Side-chain swaps in a minibinder against a DUF2947 protein

The target is a DUF2947 family protein from Gammaproteobacteria.

Target sequence: MNYTPLKEYRHAWFYHHKDMPVSAEDLEFIKPMTPARAYQLWTQMISKQSDDITELAKDDWASHSQTWVEEGAWQSAWDSESLDLPDSFNLYFSWDNQTVVYFCYGAEHIVETRWDVFRRCWKNFLFIDDSPILLGKKRKEVAQFFQNGSFRLGQRP

Starting binder sequence: PEEWEELLREIEEVNAEFPGSGEIDDLLERARKRYRKGQLYPFAHERFMDALAAIKRELEEERRRQ

Predicted starting complex, target first:
């Protein structure tokens, strides 16, 4: 079992927010992982040592300063009526629309989607949690978002 | 700091009105953690207020369907 039905997901209400509507077509591609599947991906791609995305281990790639090459701010984009992500974020990623995205909140909380769906719905994904990491399947580019309104961009090994 | 104390009270009130909600319990725990750590960013406060309103609407809708 790889996915939890969206209506059973603890953050399902993110995607029904009246001010940030998500189309029925896009909802089909927002797929929370089961805890077991998420943990497998987490230990493969994020950390074998920590389960807490806000307190990753020293040896985890996201903890290395050389991982991160650019920083930006997302508060203005969030507060805007536009759904556009910040320009520096958009310029960093040249992914195909169908690129599989793993949006990682924690060791048992990962949501899979498509790159184009993420770009349309990013406000829904970034609602409350601190430090989530955006990954792409077979992609090296990564991002991390913080509740102080900043983000960072980098490359994983 | 006074804004976060009021936020905590508002979350606690919704928690009392809808006992057993995992979403409200989680929001309360997160808000308490931020308050204890002194991570009282205005941007985060607004997002917690929006989260509370959205969860409350969802819980009220669920109650009406029962």
């Amino acid at each position: 079992m790889n996915y939890t039905p969206l209506k059973e997901y603890r953050h399902a209400w993110f995607y029904h927010h009246k001010d940030m509507p998500v189309s029925a077509e896009d909802l089909e591609f927002i797929k929370p992982m089961t805890p077991a599947r998420a943990y497998q991906l987490w230990t493969q791609m994020i950390s074998k040592q920590s389960d807490d995305i806000t307190e990753l281990a020293k040896d985890d790639w996201a903890s290395h300063s050389q991982t991160w090459v650019e920083e930006g701010a997302w508060q203005s984009a969030w507060d805007s009526e536009s759904l556009d992500l910040p320009d520096s974020f958009n310029l960093y990623f040249s992914w195909d629309n169908q690129t599989v995205v793993y949006f990682c909140y924690g060791a048992e909380h990962i949501v899979e989607t498509r790159w184009d769906v993420f770009r349309r719905c990013w406000k829904n994904f970034l609602f409350i949690d601190d430090s989530p990491i955006l990954l792409g399947k077979k992609r090296k580019e990564v991002a991390q978002f913080f509740q102080n309104g900043s983000f960072r961009l980098g490359q994983r090994p | 700091p006074e804004e976060w104390e009021e936020l905590l009270r508002e979350i606690e009130e919704v928690n009392a009105e809808f006992p057993g909600s995992g979403e409200i319990d989680d929001l309360l725990e997160r808000a308490r953690k931020r308050y204890r750590k002194g991570q009282l960013y205005p941007f985060a406060h607004e997002r917690f207020m929006d989260a509370l309103a959205a969860i409350k609407r969802e819980l009220e809708e669920e109650r009406r369907r029962q």

All structures and outcomes here are computed predictions about the binding interface, not measurements.

Imagine a candidate that differs from the starting binder, our first reference, only by R47→K. How does its affinity compare? It is predicted to be higher. On the binder's third helix, arginine lies against the target's W74 and W78 and hydrogen-bonds to the backbone of target L126 and F127. Lysine gives up W74 but keeps the rest, while settling against F127 and hydrogen-bonding to target Q147. Its compact charged tip may fit this backbone site better than arginine's broad one. This candidate becomes the reference.

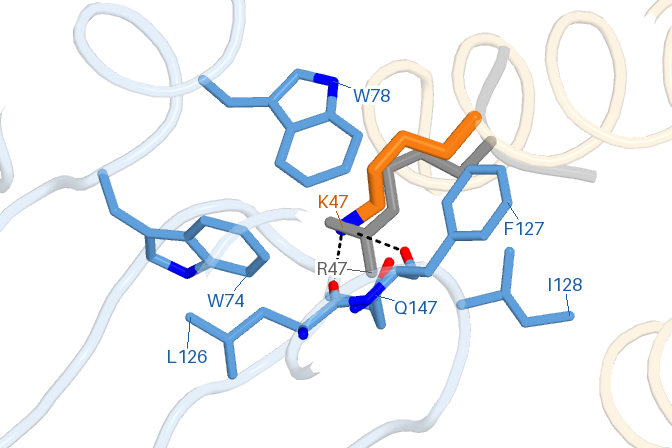
R47→K, with the old side chain in gray, the new one in orange, and target residues including W74, W78, L126, F127 and Q147 in blue. Each close-up shows one of several predicted models, with close polar atoms joined by dashes; the text goes by what most predictions agree on, which may be fewer bonds.

What does E61→N do to binding? The prediction is a reduction. Farther along the third helix, the glutamate forms a salt bridge with the target's K18, whereas the shorter, neutral asparagine finds no lasting partner. Contacts also shift on the second helix, where binder R30 and R34 gain interactions but links to target R10 and H11 are lost. The missing charge pair is a plausible cause, and the reference keeps E61.

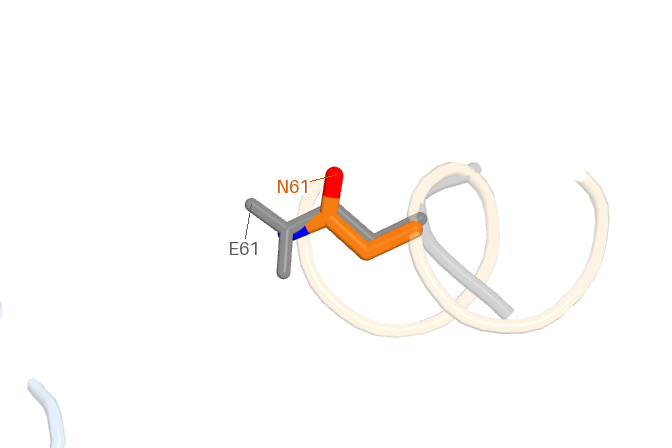
E61→N, with the old binder laid onto the new pose and no target residue near enough to draw.

Does E23→L leave the binder holding the target more or less tightly than the reference? Neither; predicted binding is about equal. Both side chains rest against the target's W13 from the second helix, which suggests that this contact does not need a negative charge. A new salt bridge between binder K33 and target D52 brings no evident benefit, and the swap is not kept.

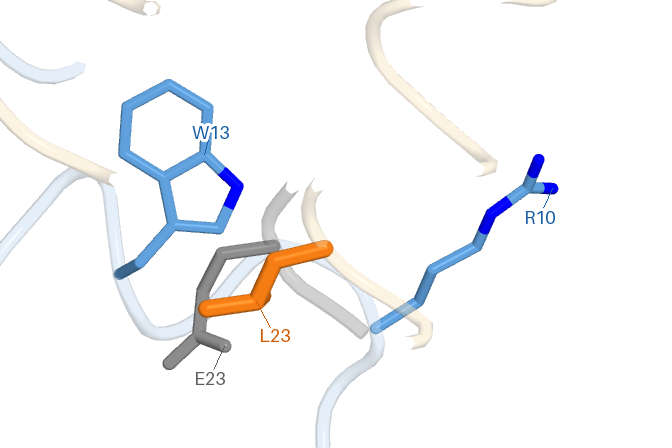
E23→L beside target R10 and W13.

Is F43→N worth pursuing for binding? No, it is predicted to bind far worse. The phenylalanine, early in the third helix, nestles among the target's W74, Q75, W78 and G149. With asparagine there, the binder cannot be placed reliably on the target. A small polar amide probably cannot replace the broad nonpolar face that the ring offers the tryptophans. F43 stays.

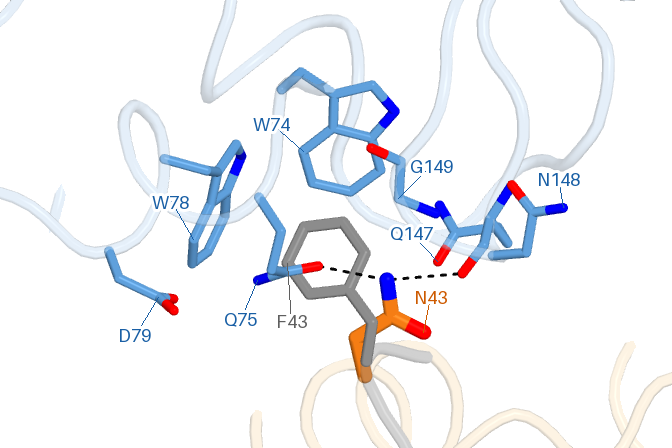
F43→N with target residues including W74, Q75, W78 and G149.

Suppose the only change to the reference is R30→Y. How does affinity compare? It is modelled as roughly unchanged. From the second helix, arginine hydrogen-bonds to target H11, leans on I128 and pairs with D129. Tyrosine touches H11 and I128 without those polar links, while binder L27 reaches I128 and binder K33 pairs with target D130. Gains and losses appear to cancel, and the reference stands.

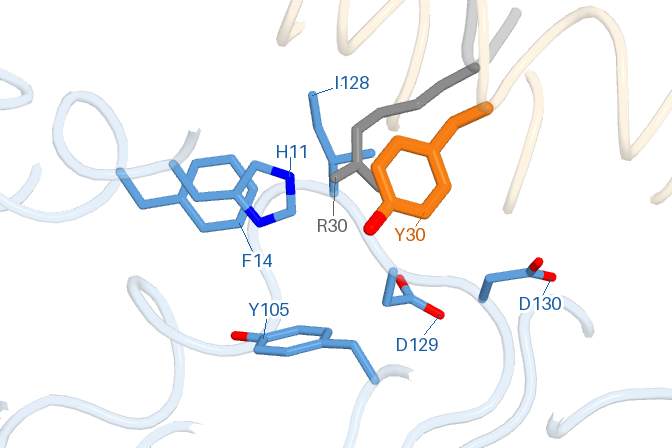
R30→Y with target residues including H11, F14, I128 and D129.

What is the binding outcome of D26→Y? No meaningful shift is predicted. This second-helix aspartate hydrogen-bonds to the target's H11 and W13, whereas tyrosine lies against target R10, H11 and I128. Nearby, binder R30 trades its salt bridge with target D129 for one with D130, and binder E29 loses its pairing with R10. Added surface contact may offset the lost polar bonds. The swap is not carried forward.

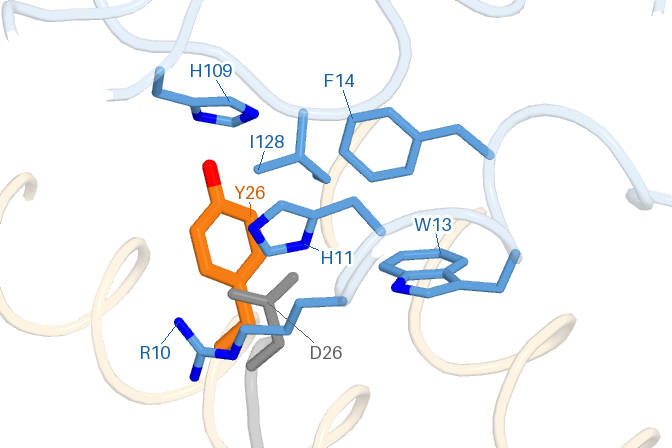
D26→Y with target residues including R10, H11, W13 and I128.

Does the R30→N candidate bind the target better or worse than the reference? Neither, according to the prediction. Asparagine keeps the contact with target I128 but loses arginine's bonds to H11 and D129, while binder L27 comes to rest on target W13 and I128. Taken with the tyrosine result, this suggests that the positive charge at binder position 30 is dispensable. The reference is unchanged.

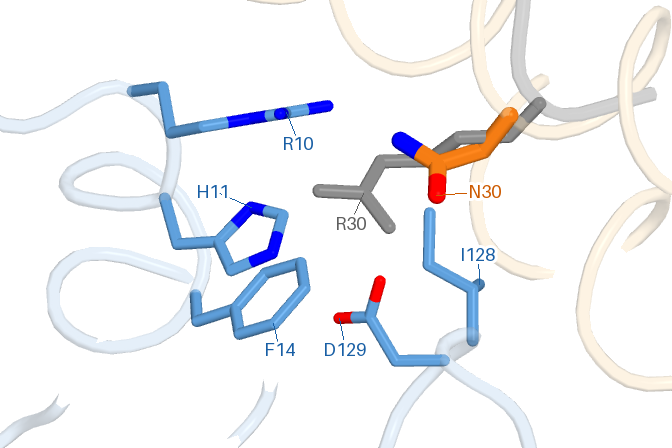
R30→N with target residues including H11, I128 and D129.

Is the R57→T candidate worth pursuing? No, it is expected to bind worse. The arginine reaches from the third helix to form a salt bridge with the target's D19. Threonine is short and uncharged, and holds no consistent contact with the target. Binder K33 gains a pairing with target D52, but that apparently does not make up the loss. R57 stays.

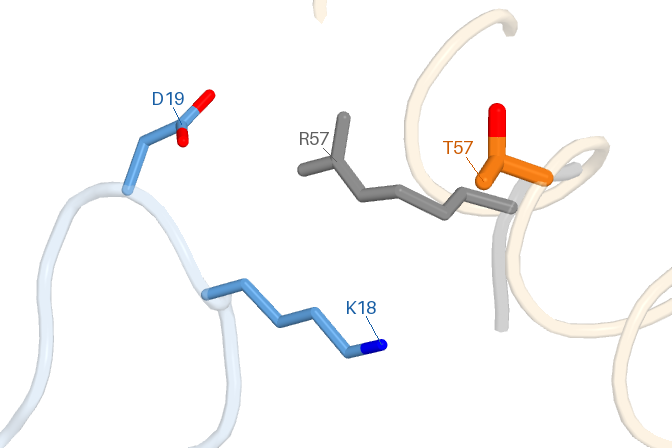
R57→T beside target K18 and D19.

Picture the reference with only F43→W changed. How does its affinity compare? It is predicted to be far lower. Phenylalanine's fit against target W74, Q75, W78 and G149 gives way to a complex too uncertain to read contacts from. Tryptophan is also aromatic, so aromatic character alone seems insufficient. With both a smaller polar residue and a larger ring faring badly, the site probably selects for phenylalanine's size and shape, and F43 is retained.

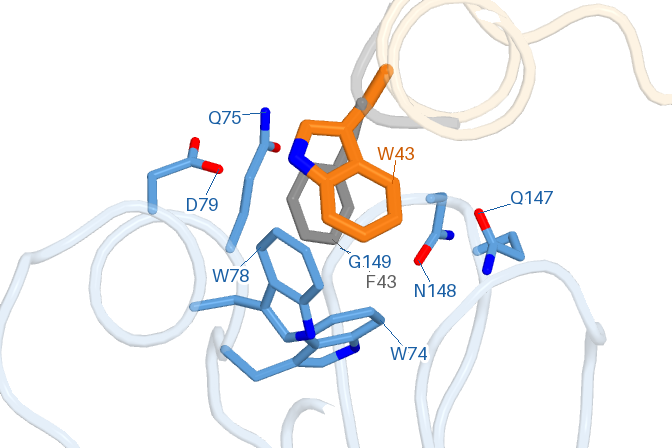
F43→W with target residues including W74, Q75, W78 and G149.

What happens to binding with R30→M? The prediction is an improvement. Methionine gives up the hydrogen bond to target H11 and the salt bridge to D129, and instead tucks against target H11, F14 and I128. Binder D26 and L27 also gain contact with target R10 and W13, respectively. Arginine, tyrosine and asparagine all lack the F14 contact, so the benefit may come from a flexible nonpolar chain fitting this patch, more than from removing the charge. This candidate becomes the reference, carrying K47 and M30.

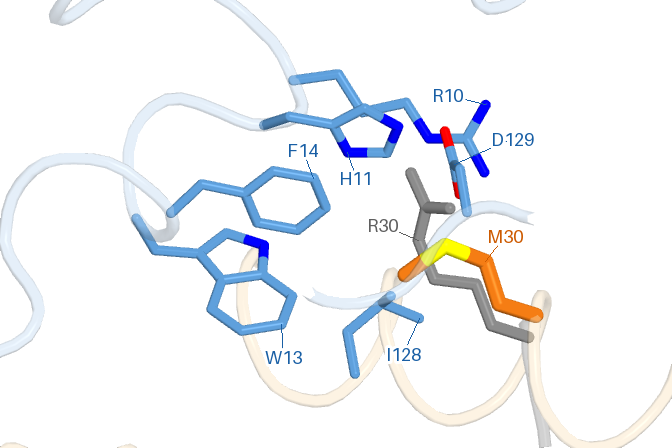
R30→M with target residues including H11, F14, I128 and D129.

With F48→R and A54→L together, does the candidate bind better or worse than the reference? Worse, as modelled. Both sit on the third helix. Binder F48 lies against target I128, while its arginine replacement only grazes D129. Leucine at 54 keeps alanine's contact with target H17 and adds F127, but binder M30 loses touch with target H11 and F14. Putting a charge in place of a nonpolar contact is a plausible cost, though neither swap is tested alone. Both are dropped.

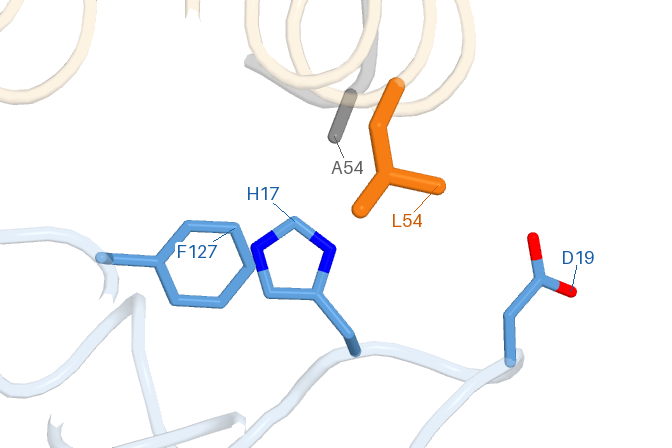
A54→L beside target H17, D19 and F127.

Is a candidate with E23→F and K33→Y worth pursuing? No, its predicted binding is weaker. On the second helix, phenylalanine touches target W13 as glutamate does, and tyrosine hydrogen-bonds to target D52 and T54 where lysine only brushes D52. However, binder D26 loses its hydrogen bonds to target H11 and W13, and binder L27 leaves W13. These losses may outweigh the gains, but cannot be assigned to either swap. Neither is kept.

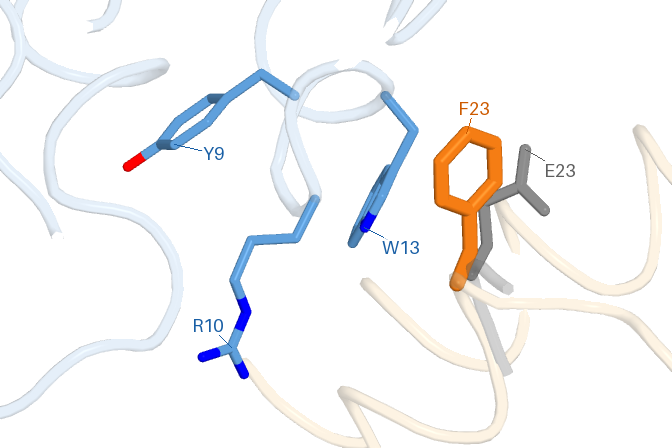
E23→F beside target Y9, R10 and W13.

Imagine that I55→V is the sole difference from the reference. Where does affinity stand? It is predicted to be comparable. Valine is one carbon smaller but still meets the target's W13 from the third helix, so either branched side chain seems adequate. Binder R34 and K47 lose some contacts without evident cost. The reference keeps I55.

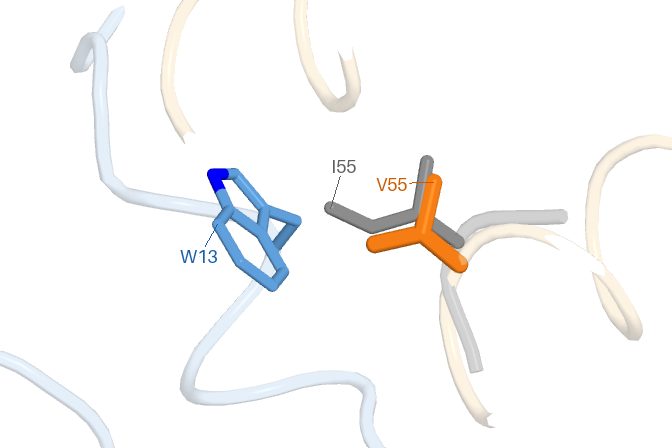
I55→V beside target W13.

What is the effect of Y41→P on binding? No meaningful shift is computed. In the loop before the binder's third helix, proline touches the target's Q147 and N148 just as tyrosine does, while binder R34 and K47 rearrange their contacts. The aromatic ring and its hydroxyl therefore seem unnecessary here. The swap is not carried forward.

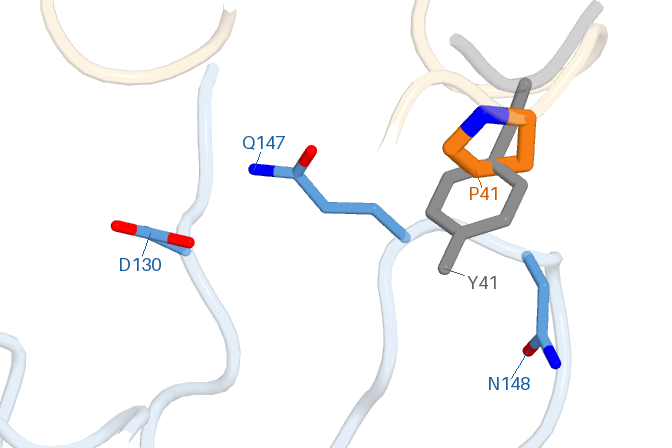
Y41→P beside target D130, Q147 and N148.

Does a candidate carrying both E23→P and D50→E hold the target more or less tightly than the reference? More tightly, by prediction. Proline keeps the contact with target W13 and sits near the start of the second helix, where its rigid ring is generally easier to accommodate. On the third helix, aspartate 50 has no stable partner, while the longer glutamate hydrogen-bonds to target W78, despite nearing the like-charged D79. Binder A44 and R34 also gain contacts with target Q147. Either swap or both could account for the gain, and the pair enters the reference.

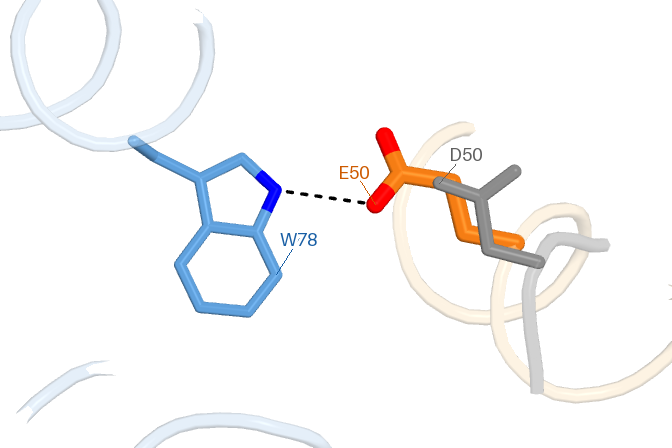
D50→E beside target W78.

Is A44→S worth pursuing for binding? No, it is predicted to bind far worse. This third-helix alanine sits against the target's Q147, and their backbones share a hydrogen bond. Serine bonds to target D129 and the Q147 backbone but lacks the snug contact. Elsewhere, binder R34 switches from target D130 to D129, binder K37 loses target D52, and binder L27 leaves target I128. The added hydroxyl may disturb a tight fit and shift its neighbours. A44 stays.

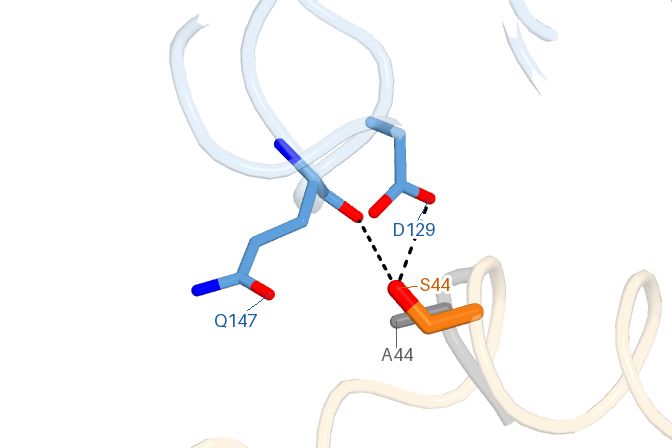
A44→S beside target D129 and Q147.

Suppose a candidate differs only by N15→R. How does its affinity compare? It is expected to be roughly unchanged. Position 15 is on the binder's first helix, and neither side chain engages the target in a sustained way, which probably explains the indifference. Binder R34 loses a hydrogen bond to target Q147 with no clear effect. The reference stands.

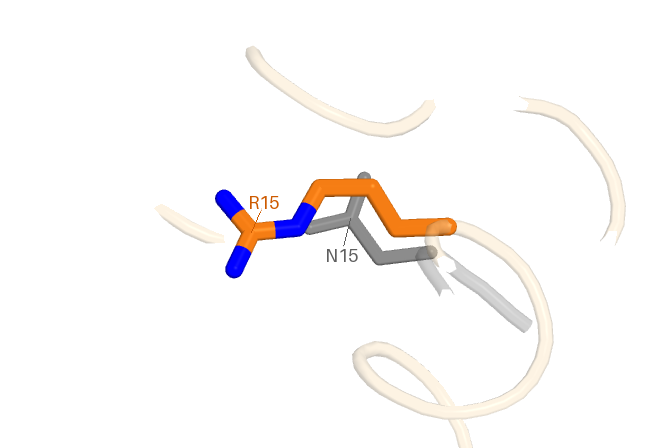
N15→R, with no target residue near enough to draw.

The best design overall carries E23→P, R30→M, R47→K and D50→E. It is predicted to bind far better than the start, and its interface is modelled with confidence.

Its sequence is: PEEWEELLREIEEVNAEFPGSGPIDDLLEMARKRYRKGQLYPFAHEKFMEALAAIKRELEEERRRQ

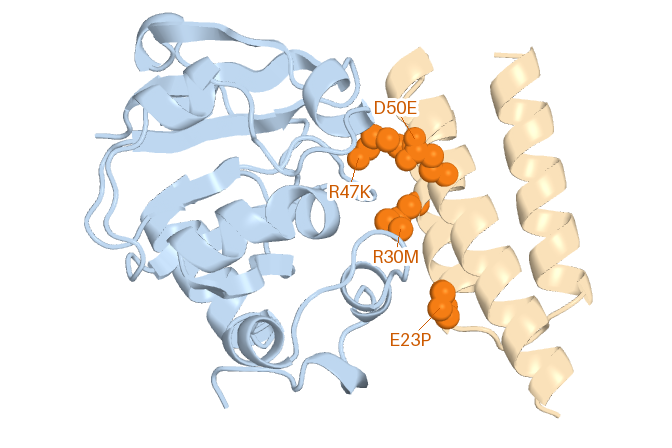
The whole final complex, with the target in pale blue, the binder in pale orange, and the side chains that differ from the start as orange spheres.

What, then, does this target want from a binder? The predictions favor closely fitted nonpolar contacts from the second and third helices. These include phenylalanine at binder position 43 against target W74 and W78, alanine at 44 against target Q147, and methionine at 30 against target H11, F14 and I128. Binder L27, F48, A51 and I55 extend this surface over target W13, F127 and I128.

Among polar contacts, the predictions favor lysine at binder position 47 for the backbone of target L126 and F127, a long positive side chain at 57 for target D19, and a negative one at 61 for target K18. Proline at 23 and glutamate at 50 are favored as a pair. Binder positions 15, 26, 41 and 55 tolerate the swaps tried without gaining from them.

The predictions argue most strongly against asparagine or tryptophan at 43 and serine at 44. They also disfavor removing the charge at 57 or 61, combining F48→R with A54→L, and combining E23→F with K33→Y. A new hydrogen bond or a larger side chain is best judged together with what happens to the contacts around it.